Editing a nanobody against a secreted protein from Streptomyces leeuwenhoekii

The target is Secreted Protein from Streptomyces leeuwenhoekii: MKTRKIGAALTVALAALAYAGAPAAADGHVQRFDGSARVTFYSTGEKLKVCDGRKDGHSAVGRLYRSDTGKTYSVWRRAGVGCSTFNYSMPEGTDVKYRACLGNWNNKTYWGCSVRVDDEA

The starting nanobody, numbered sequentially like the target, is: QVKLEESGGGSVQTGGSLRLTCAASGRLSSDVDMGWFRQAPGKEREFVSGIDLNTGRTGYADSVKGRFTISRDNAKNTVDLQMNSLKPEDTAIYYCAAVQYRPDGSPDDSSDYWGQGTQVTVSS

Predicted structure:
């Protein structure tokens, strides 16, 4: 039962904020099935986090499509295992699509991409 | 071309086990990865587990490590997810997914395939 007229129940709009988690939250996440590259998109601040999950000599690459430009961009984590977060400026409501891939920074090649996630900035 | 069909979903009590199977039909190249995602009501679809069919490497979300085991069946184009020690938070629609890569490694040319999903419900 969700009625504000009889008092703050359990689930205030999602005003029971603790239930929804607390972050300006990741809108979406995708990774290679073995975890070797991972990508998280945050619509708040239009950020893309790219994480390298293995010490295996590869870079991790986020491939980010933006509907406002019609193009897909490579977003590189170069510094070994760990994560880098990149801020973007794009109009609210921009459609984005992204994948997490392995890559070689030296020759700018990428391969082995994850399934695609569709999202909105 | 490739079709994925999940089976094995159902209802169990907390602590129970289920085994999901994803059967792939159609032509798969050796350049394929397969895995599982899940989606609970009101939440985004999240990665659960996967296997690189070329290398045999597996991956697991932190929330399922030690409880779920992914494997493939040598006799068929199937991938199984053994789910043990199930909890109410594992309740979701579970989707099989596959990525078929081109030999030249272009990621924008890979093909994504998704099954229709199978419901898993874990009651307390």
């Amino acid at each position: 039962m969700k009625t504000r007229k009889i008092g703050a129940a359990l689930t205030v709009a999602l005003a029971a904020l603790a239930y929804a988690g607390a972050p300006a939250a990741a809108d979406g996440h995708v990774q290679r099935f073995d975890g070797s590259a991972r990508v998280t998109f945050y619509s708040t601040g239009e950020k893309l986090k790219v994480c390298d999950g293995r010490k295996d000599g590869h870079s991790a690459v986020g491939r980010l499509y933006r509907s406002d430009t019609g193009k897909t961009y490579s977003v590189w984590r170069r510094a070994g295992v760990g994560c880098s977060t990149f801020n973007y400026s794009m109009p609210e409501g921009t459609d984005v699509k992204y994948r997490a891939c392995l890559g070689n920074w030296n020759n700018k090649t990428y391969w082995g991409c994850s399934v695609r996630v569709d999202d909105e900035a | 071309q490739v079709k994925l069909e999940e089976s094995g979903g159902g209802s169990v009590q907390t602590g129970g086990s289920l085994r999901l199977t994803c059967a792939a039909s159609g032509r798969l190249s050796s350049d394929v990865d397969m895995g599982w995602f899940r989606q609970a009501p009101g939440k985004e679809r999240e990665f659960v587990s996967g296997i690189d069919l070329n290398t045999g490497r597996t991956g697991y979300a932190d929330s399922v490590k030690g409880r779920f085991t992914i494997s493939r069946d040598n006799a068929k184009n199937t991938v199984d997810l053994q789910m043990n020690s199930l909890k109410p938070e594992d309740t979701a629609i579970y989707y099989c997914a596959a990525v078929q890569y081109r030999p030249d490694g272009s990621p924008d040319d890979s093909s994504d395939y998704w099954g229709q999903g199978t419901q898993v419900t874990v009651s307390s």

All structures and verdicts on binding here come from computer prediction, not measurement.

Round 1 makes the edit M34→F in the nanobody's CDR1, which is predicted to be damaging. The methionine only grazes the target's F33, and with phenylalanine there is no reliable model of the complex. This position usually faces a nanobody's core, so a rigid ring may disturb the fold. The starting design is kept.

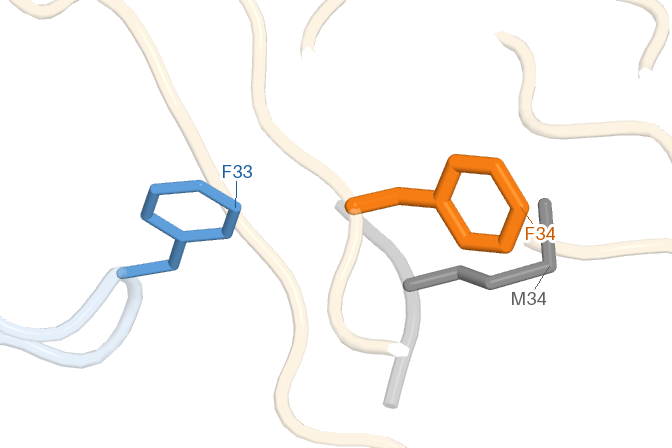
M34→F is shown near the target's F33, with the old side chain gray, the new one orange and target residues blue. These views use one predicted model apiece and draw its polar contacts as dashes; some don't hold up in repeat predictions, and the text doesn't count them.

Round 2 pairs G59→N in CDR2 with D108→L in CDR3, and the pair is predicted to be advantageous. Glycine forms a backbone hydrogen bond with the target's F33, whereas asparagine hydrogen-bonds to the target's Q31 and rests against its D34 and G35. At 108, a salt bridge to the target's R63 gives way to a faint contact with its R99. The binder's V99 also picks up the target's S114. A small amide suits the polar patch around Q31, though the two edits cannot be credited separately. Both carry forward.

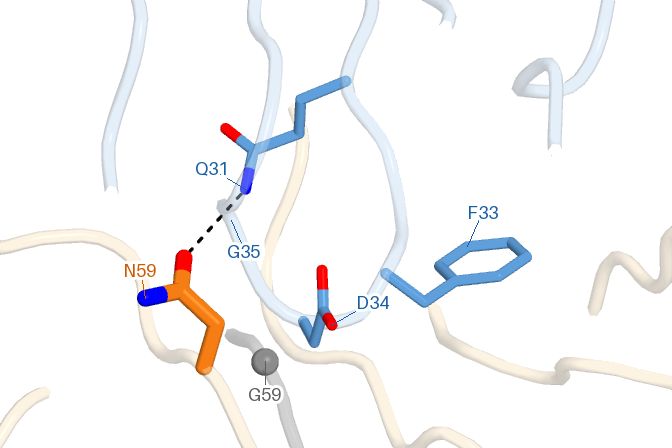
G59→N is shown with the target's Q31, F33, D34 and G35.

In round 3, P107→D in CDR3 is predicted to be severely damaging. Proline lies against the target's Y110 and C113, which aspartate hardly reaches. Replacing a nonpolar ring with a charge probably costs both packing and loop stiffness, and a salt bridge gained between the binder's D52 and the target's R32 does not compensate. P107 stays.

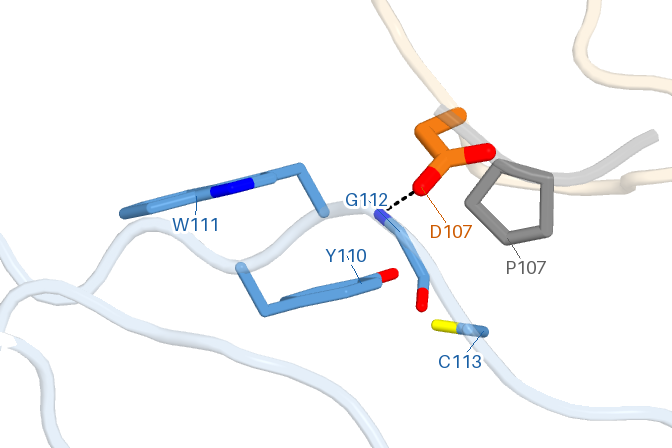
P107→D is shown with the target's Y110, W111, G112 and C113.

Round 4 tries L53→M and N59→G, both in CDR2. The prediction is that they are damaging. Neither side chain at 53 keeps a lasting contact with the target. Glycine at 59 recovers its backbone bond to the target's F33 but gives up Q31, D34 and G35. This points to the value of asparagine, although methionine could also contribute to the decline. Neither edit is kept.

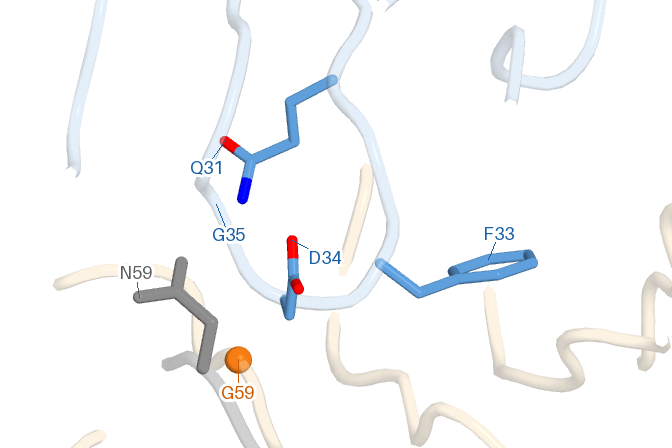
N59→G is shown with the target's Q31, F33, D34 and G35.

Round 5 changes CDR3 with Y101→I, predicted to be highly damaging. Tyrosine covers the target's G112 and C113 and hydrogen-bonds to the backbone of C113, while isoleucine retains only the G112 contact. This loop seems to suit a long, flat side chain with a polar tip, so tyrosine remains.

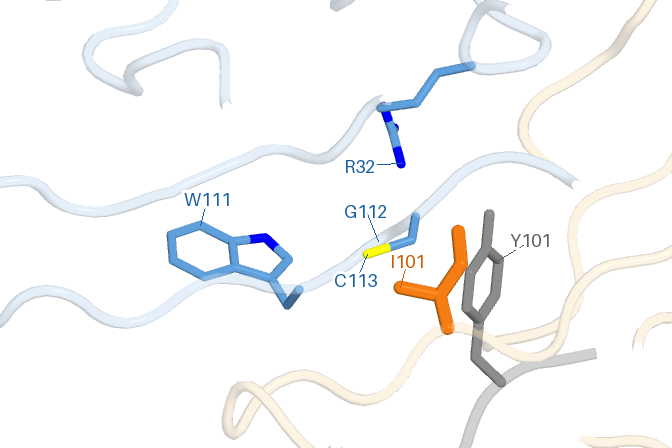
Y101→I is shown with the target's R32, W111, G112 and C113.

For M34→R in CDR1, the edit of round 6, the predicted effect is very damaging. Methionine's light touch on the target's F33 gives way to a complex that cannot be modelled with confidence. As with phenylalanine, a poor fit within the nanobody is plausible, here worsened by a charge that would be costly to bury. M34 is retained.

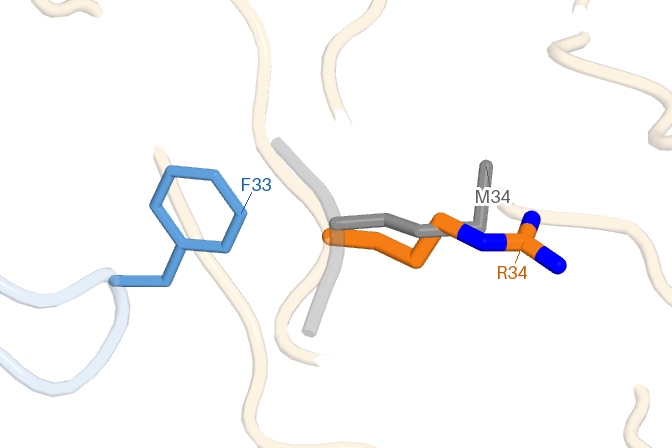
M34→R is shown near the target's F33.

Round 7 combines G50→N in CDR2 with Y101→V in CDR3 and is predicted to be severely damaging. No dependable binding position emerges. Glycine just brushes the target's F33, so a side chain there might crowd the ring. Valine has neither tyrosine's reach nor its hydroxyl for the backbone of the target's C113. Either edit could be responsible, and both are dropped.

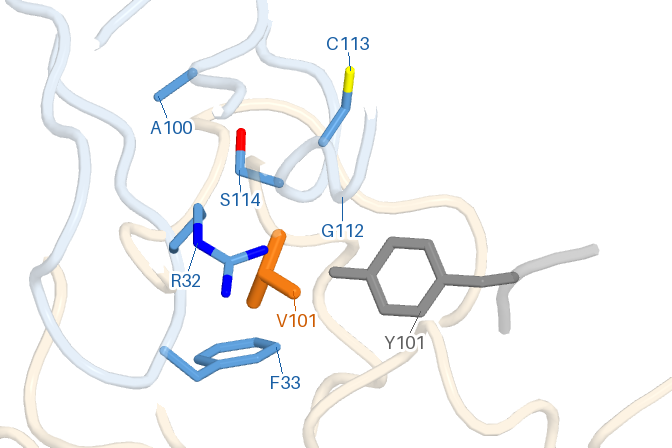
Y101→V, overlaid on the earlier design's pose, is shown with the target's R32, F33, G112, C113 and S114.

Round 8 brings R57→Y and N59→G to CDR2, a combination predicted to be strongly damaging. In the best design so far, R57 forms a salt bridge with the target's D34, despite lying against the like-charged R54 of the target. Tyrosine cannot supply that charge, and glycine removes the amide that bonds to the target's Q31. The model no longer settles on a complex, perhaps because two neighbouring polar anchors go at once. R57 and N59 stay.

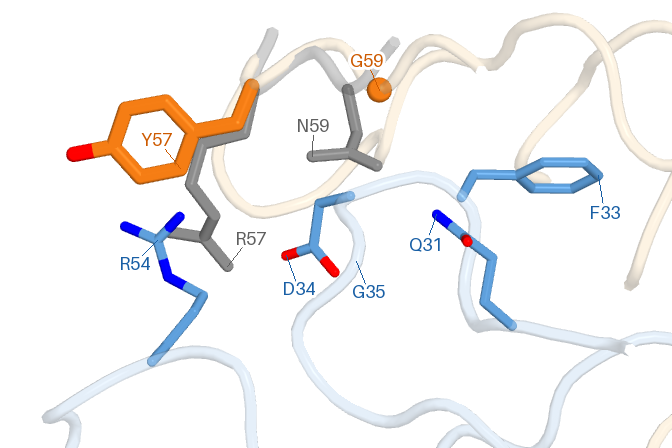
R57→Y and N59→G are shown with the target's Q31, F33, D34, G35 and R54.

In round 9, M34→F in CDR1 comes with A97→M at the base of CDR3. Together they are predicted to be very damaging. Both original residues lightly touch the target's F33, and alanine also skims its V115, but the variant has no trustworthy placement. The added bulk may overfill this region, although M34→F already unsettles the complex alone, leaving the role of A97→M unclear. Both are discarded.

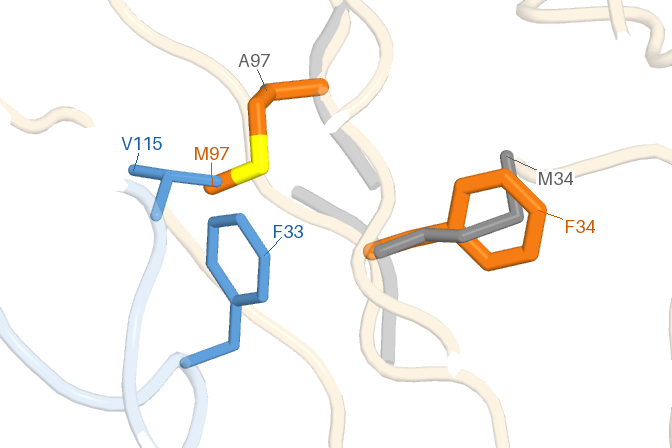
A97→M and M34→F, overlaid on the earlier design's pose, are shown with the target's F33 and V115.

Round 10 introduces S110→P in CDR3, which is predicted to be advantageous. Neither residue holds a consistent contact with the target, so the effect appears indirect. The binder's E44 and Y101 gain hydrogen bonds to the backbone of the target's D27 and G112, respectively, while the binder's P107 loses the target's C113. Proline restricts the backbone and may hold CDR3 in a useful shape. It joins the best design so far.

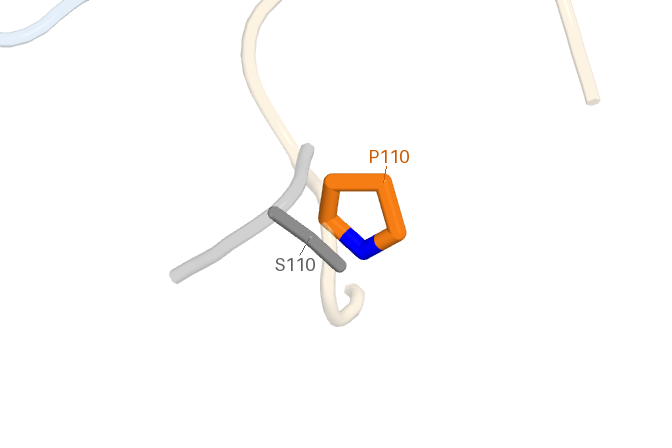
S110→P is shown with the old binder overlaid on the new pose and no target residue near enough to draw.

Round 11 alters CDR3 with V99→P and S111→L, and the result is predicted to be highly damaging. Valine sits against the target's S114 and V115, and serine grazes the target's R99. Afterwards, no convincing complex forms in the model. Proline may distort the start of the loop, or leucine may be too bulky for its spot. Neither carries forward.

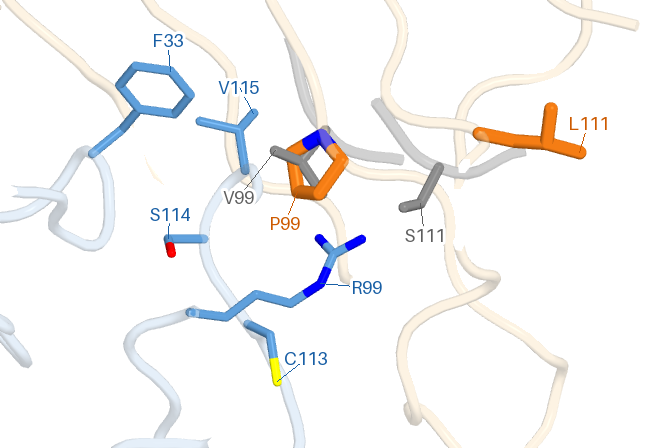
V99→P and S111→L are shown with the target's F33, R99, C113, S114 and V115.

Y101→D, the CDR3 edit of round 12, is predicted to be severely damaging. Tyrosine now packs against and hydrogen-bonds to the backbone at both G112 and C113 of the target, whereas aspartate leaves the binding position uncertain. With isoleucine also faring poorly, it seems that neither a nonpolar nor a short polar side chain can replace the ring and hydroxyl together. Y101 is kept.

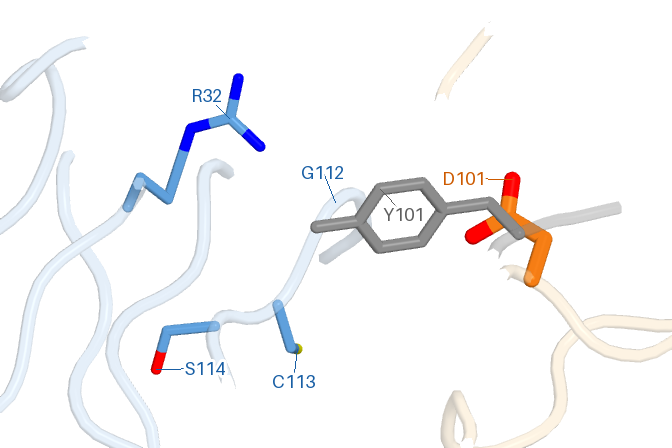
Y101→D, overlaid on the earlier design's pose, is shown with the target's R32, G112, C113 and S114.

Round 13 makes the edit D52→L in CDR2. It is predicted to be advantageous. Aspartate sits close to the target's D34, another negative charge, while leucine nestles against the target's F33 and D34. The edit probably relieves repulsion and adds nonpolar contact. The nanobody also shifts: its D109 gains a salt bridge to the target's R99, and its P110 now meets the target's R99 and C113. In exchange, the binder's E44 and G105 lose hydrogen bonds to the backbone of the target's D27 and G112. L52 enters the best design so far.

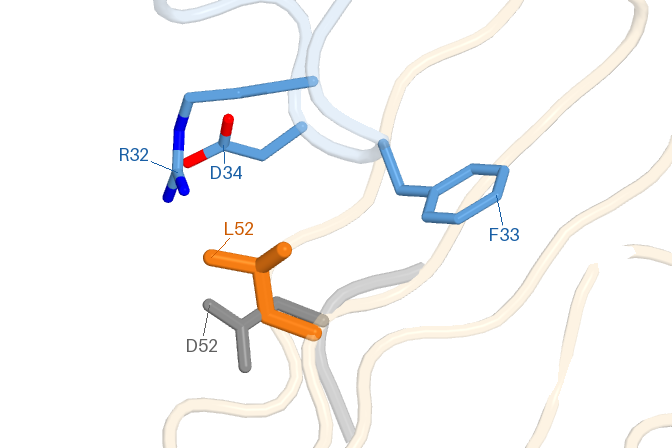
D52→L is shown with the target's R32, F33 and D34.

Round 14 joins G50→I in CDR2 to D112→W in CDR3, with a predicted effect that is strongly damaging. The binder's D112 forms a salt bridge with the target's R99, lies against its V115 and hydrogen-bonds to the backbone of its R116. Tryptophan removes the charge, while isoleucine adds bulk beside the target's F33. Either could explain why no reliable complex is found, and both are set aside.

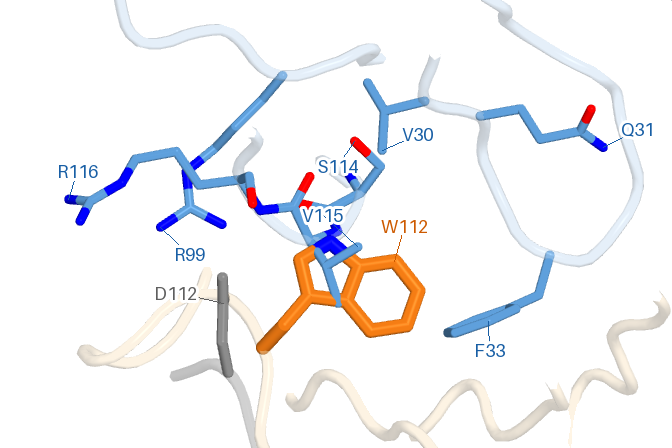
D112→W, overlaid on the earlier design's pose, is shown with target residues including R99, V115 and R116.

In round 15, I51→P in CDR2 and D112→Y in CDR3 are predicted to be very damaging. Again the nanobody cannot be placed with confidence. Isoleucine has only a glancing contact with the target's F33, but proline could disrupt the strand it sits in. Tyrosine cannot replace the salt bridge to the target's R99. The two effects cannot be separated, and neither edit is kept.

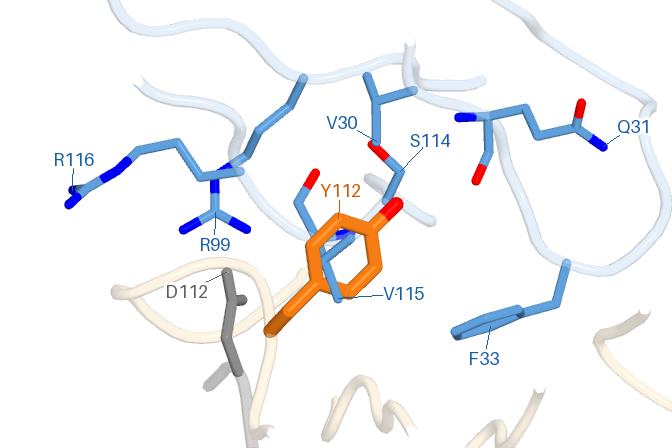
D112→Y, overlaid on the earlier design's pose, is shown with target residues including R99, V115 and R116.

The best design overall carries D52→L, G59→N, D108→L and S110→P. It has a confidently modelled interface and is predicted to bind far better than the start: QVKLEESGGGSVQTGGSLRLTCAASGRLSSDVDMGWFRQAPGKEREFVSGILLNTGRTNYADSVKGRFTISRDNAKNTVDLQMNSLKPEDTAIYYCAAVQYRPDGSPLDPSDYWGQGTQVTVSS

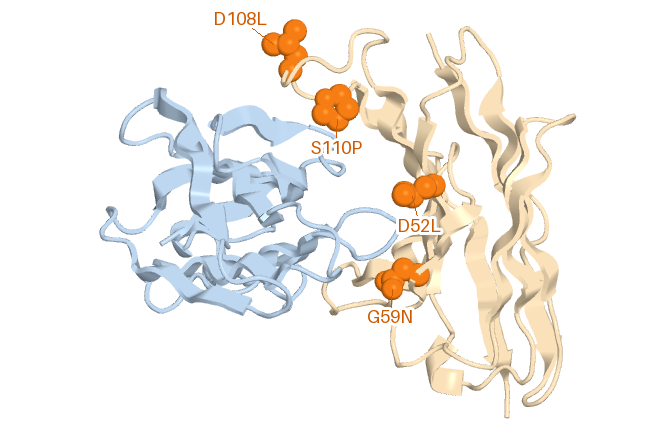
The final complex is shown with the target pale blue, the binder pale orange and the side chains that differ from the start as orange spheres.

Against this target, the predictions favor largely nonpolar cover for its F33 and V115, supplied by the binder's F37, F47, L52, V99 and W114. Around that patch, they favor leucine over aspartate at binder position 52, asparagine at 59 for the target's Q31, and tyrosine at 101 for the target's G112 and C113 backbone. Proline suits binder positions 107 and 110. The best model also pairs the binder's R57 with the target's D34, and the binder's D109 and D112 with the target's R99.

The predictions argue against replacing the binder's Y101, putting a ring or positive charge at its position 34, or placing aspartate at 107. More tentatively, since these edits come only in pairs, they discourage enlarging the binder's G50 or A97, putting proline at 51 or 99, and trading R57 or D112 for an aromatic side chain.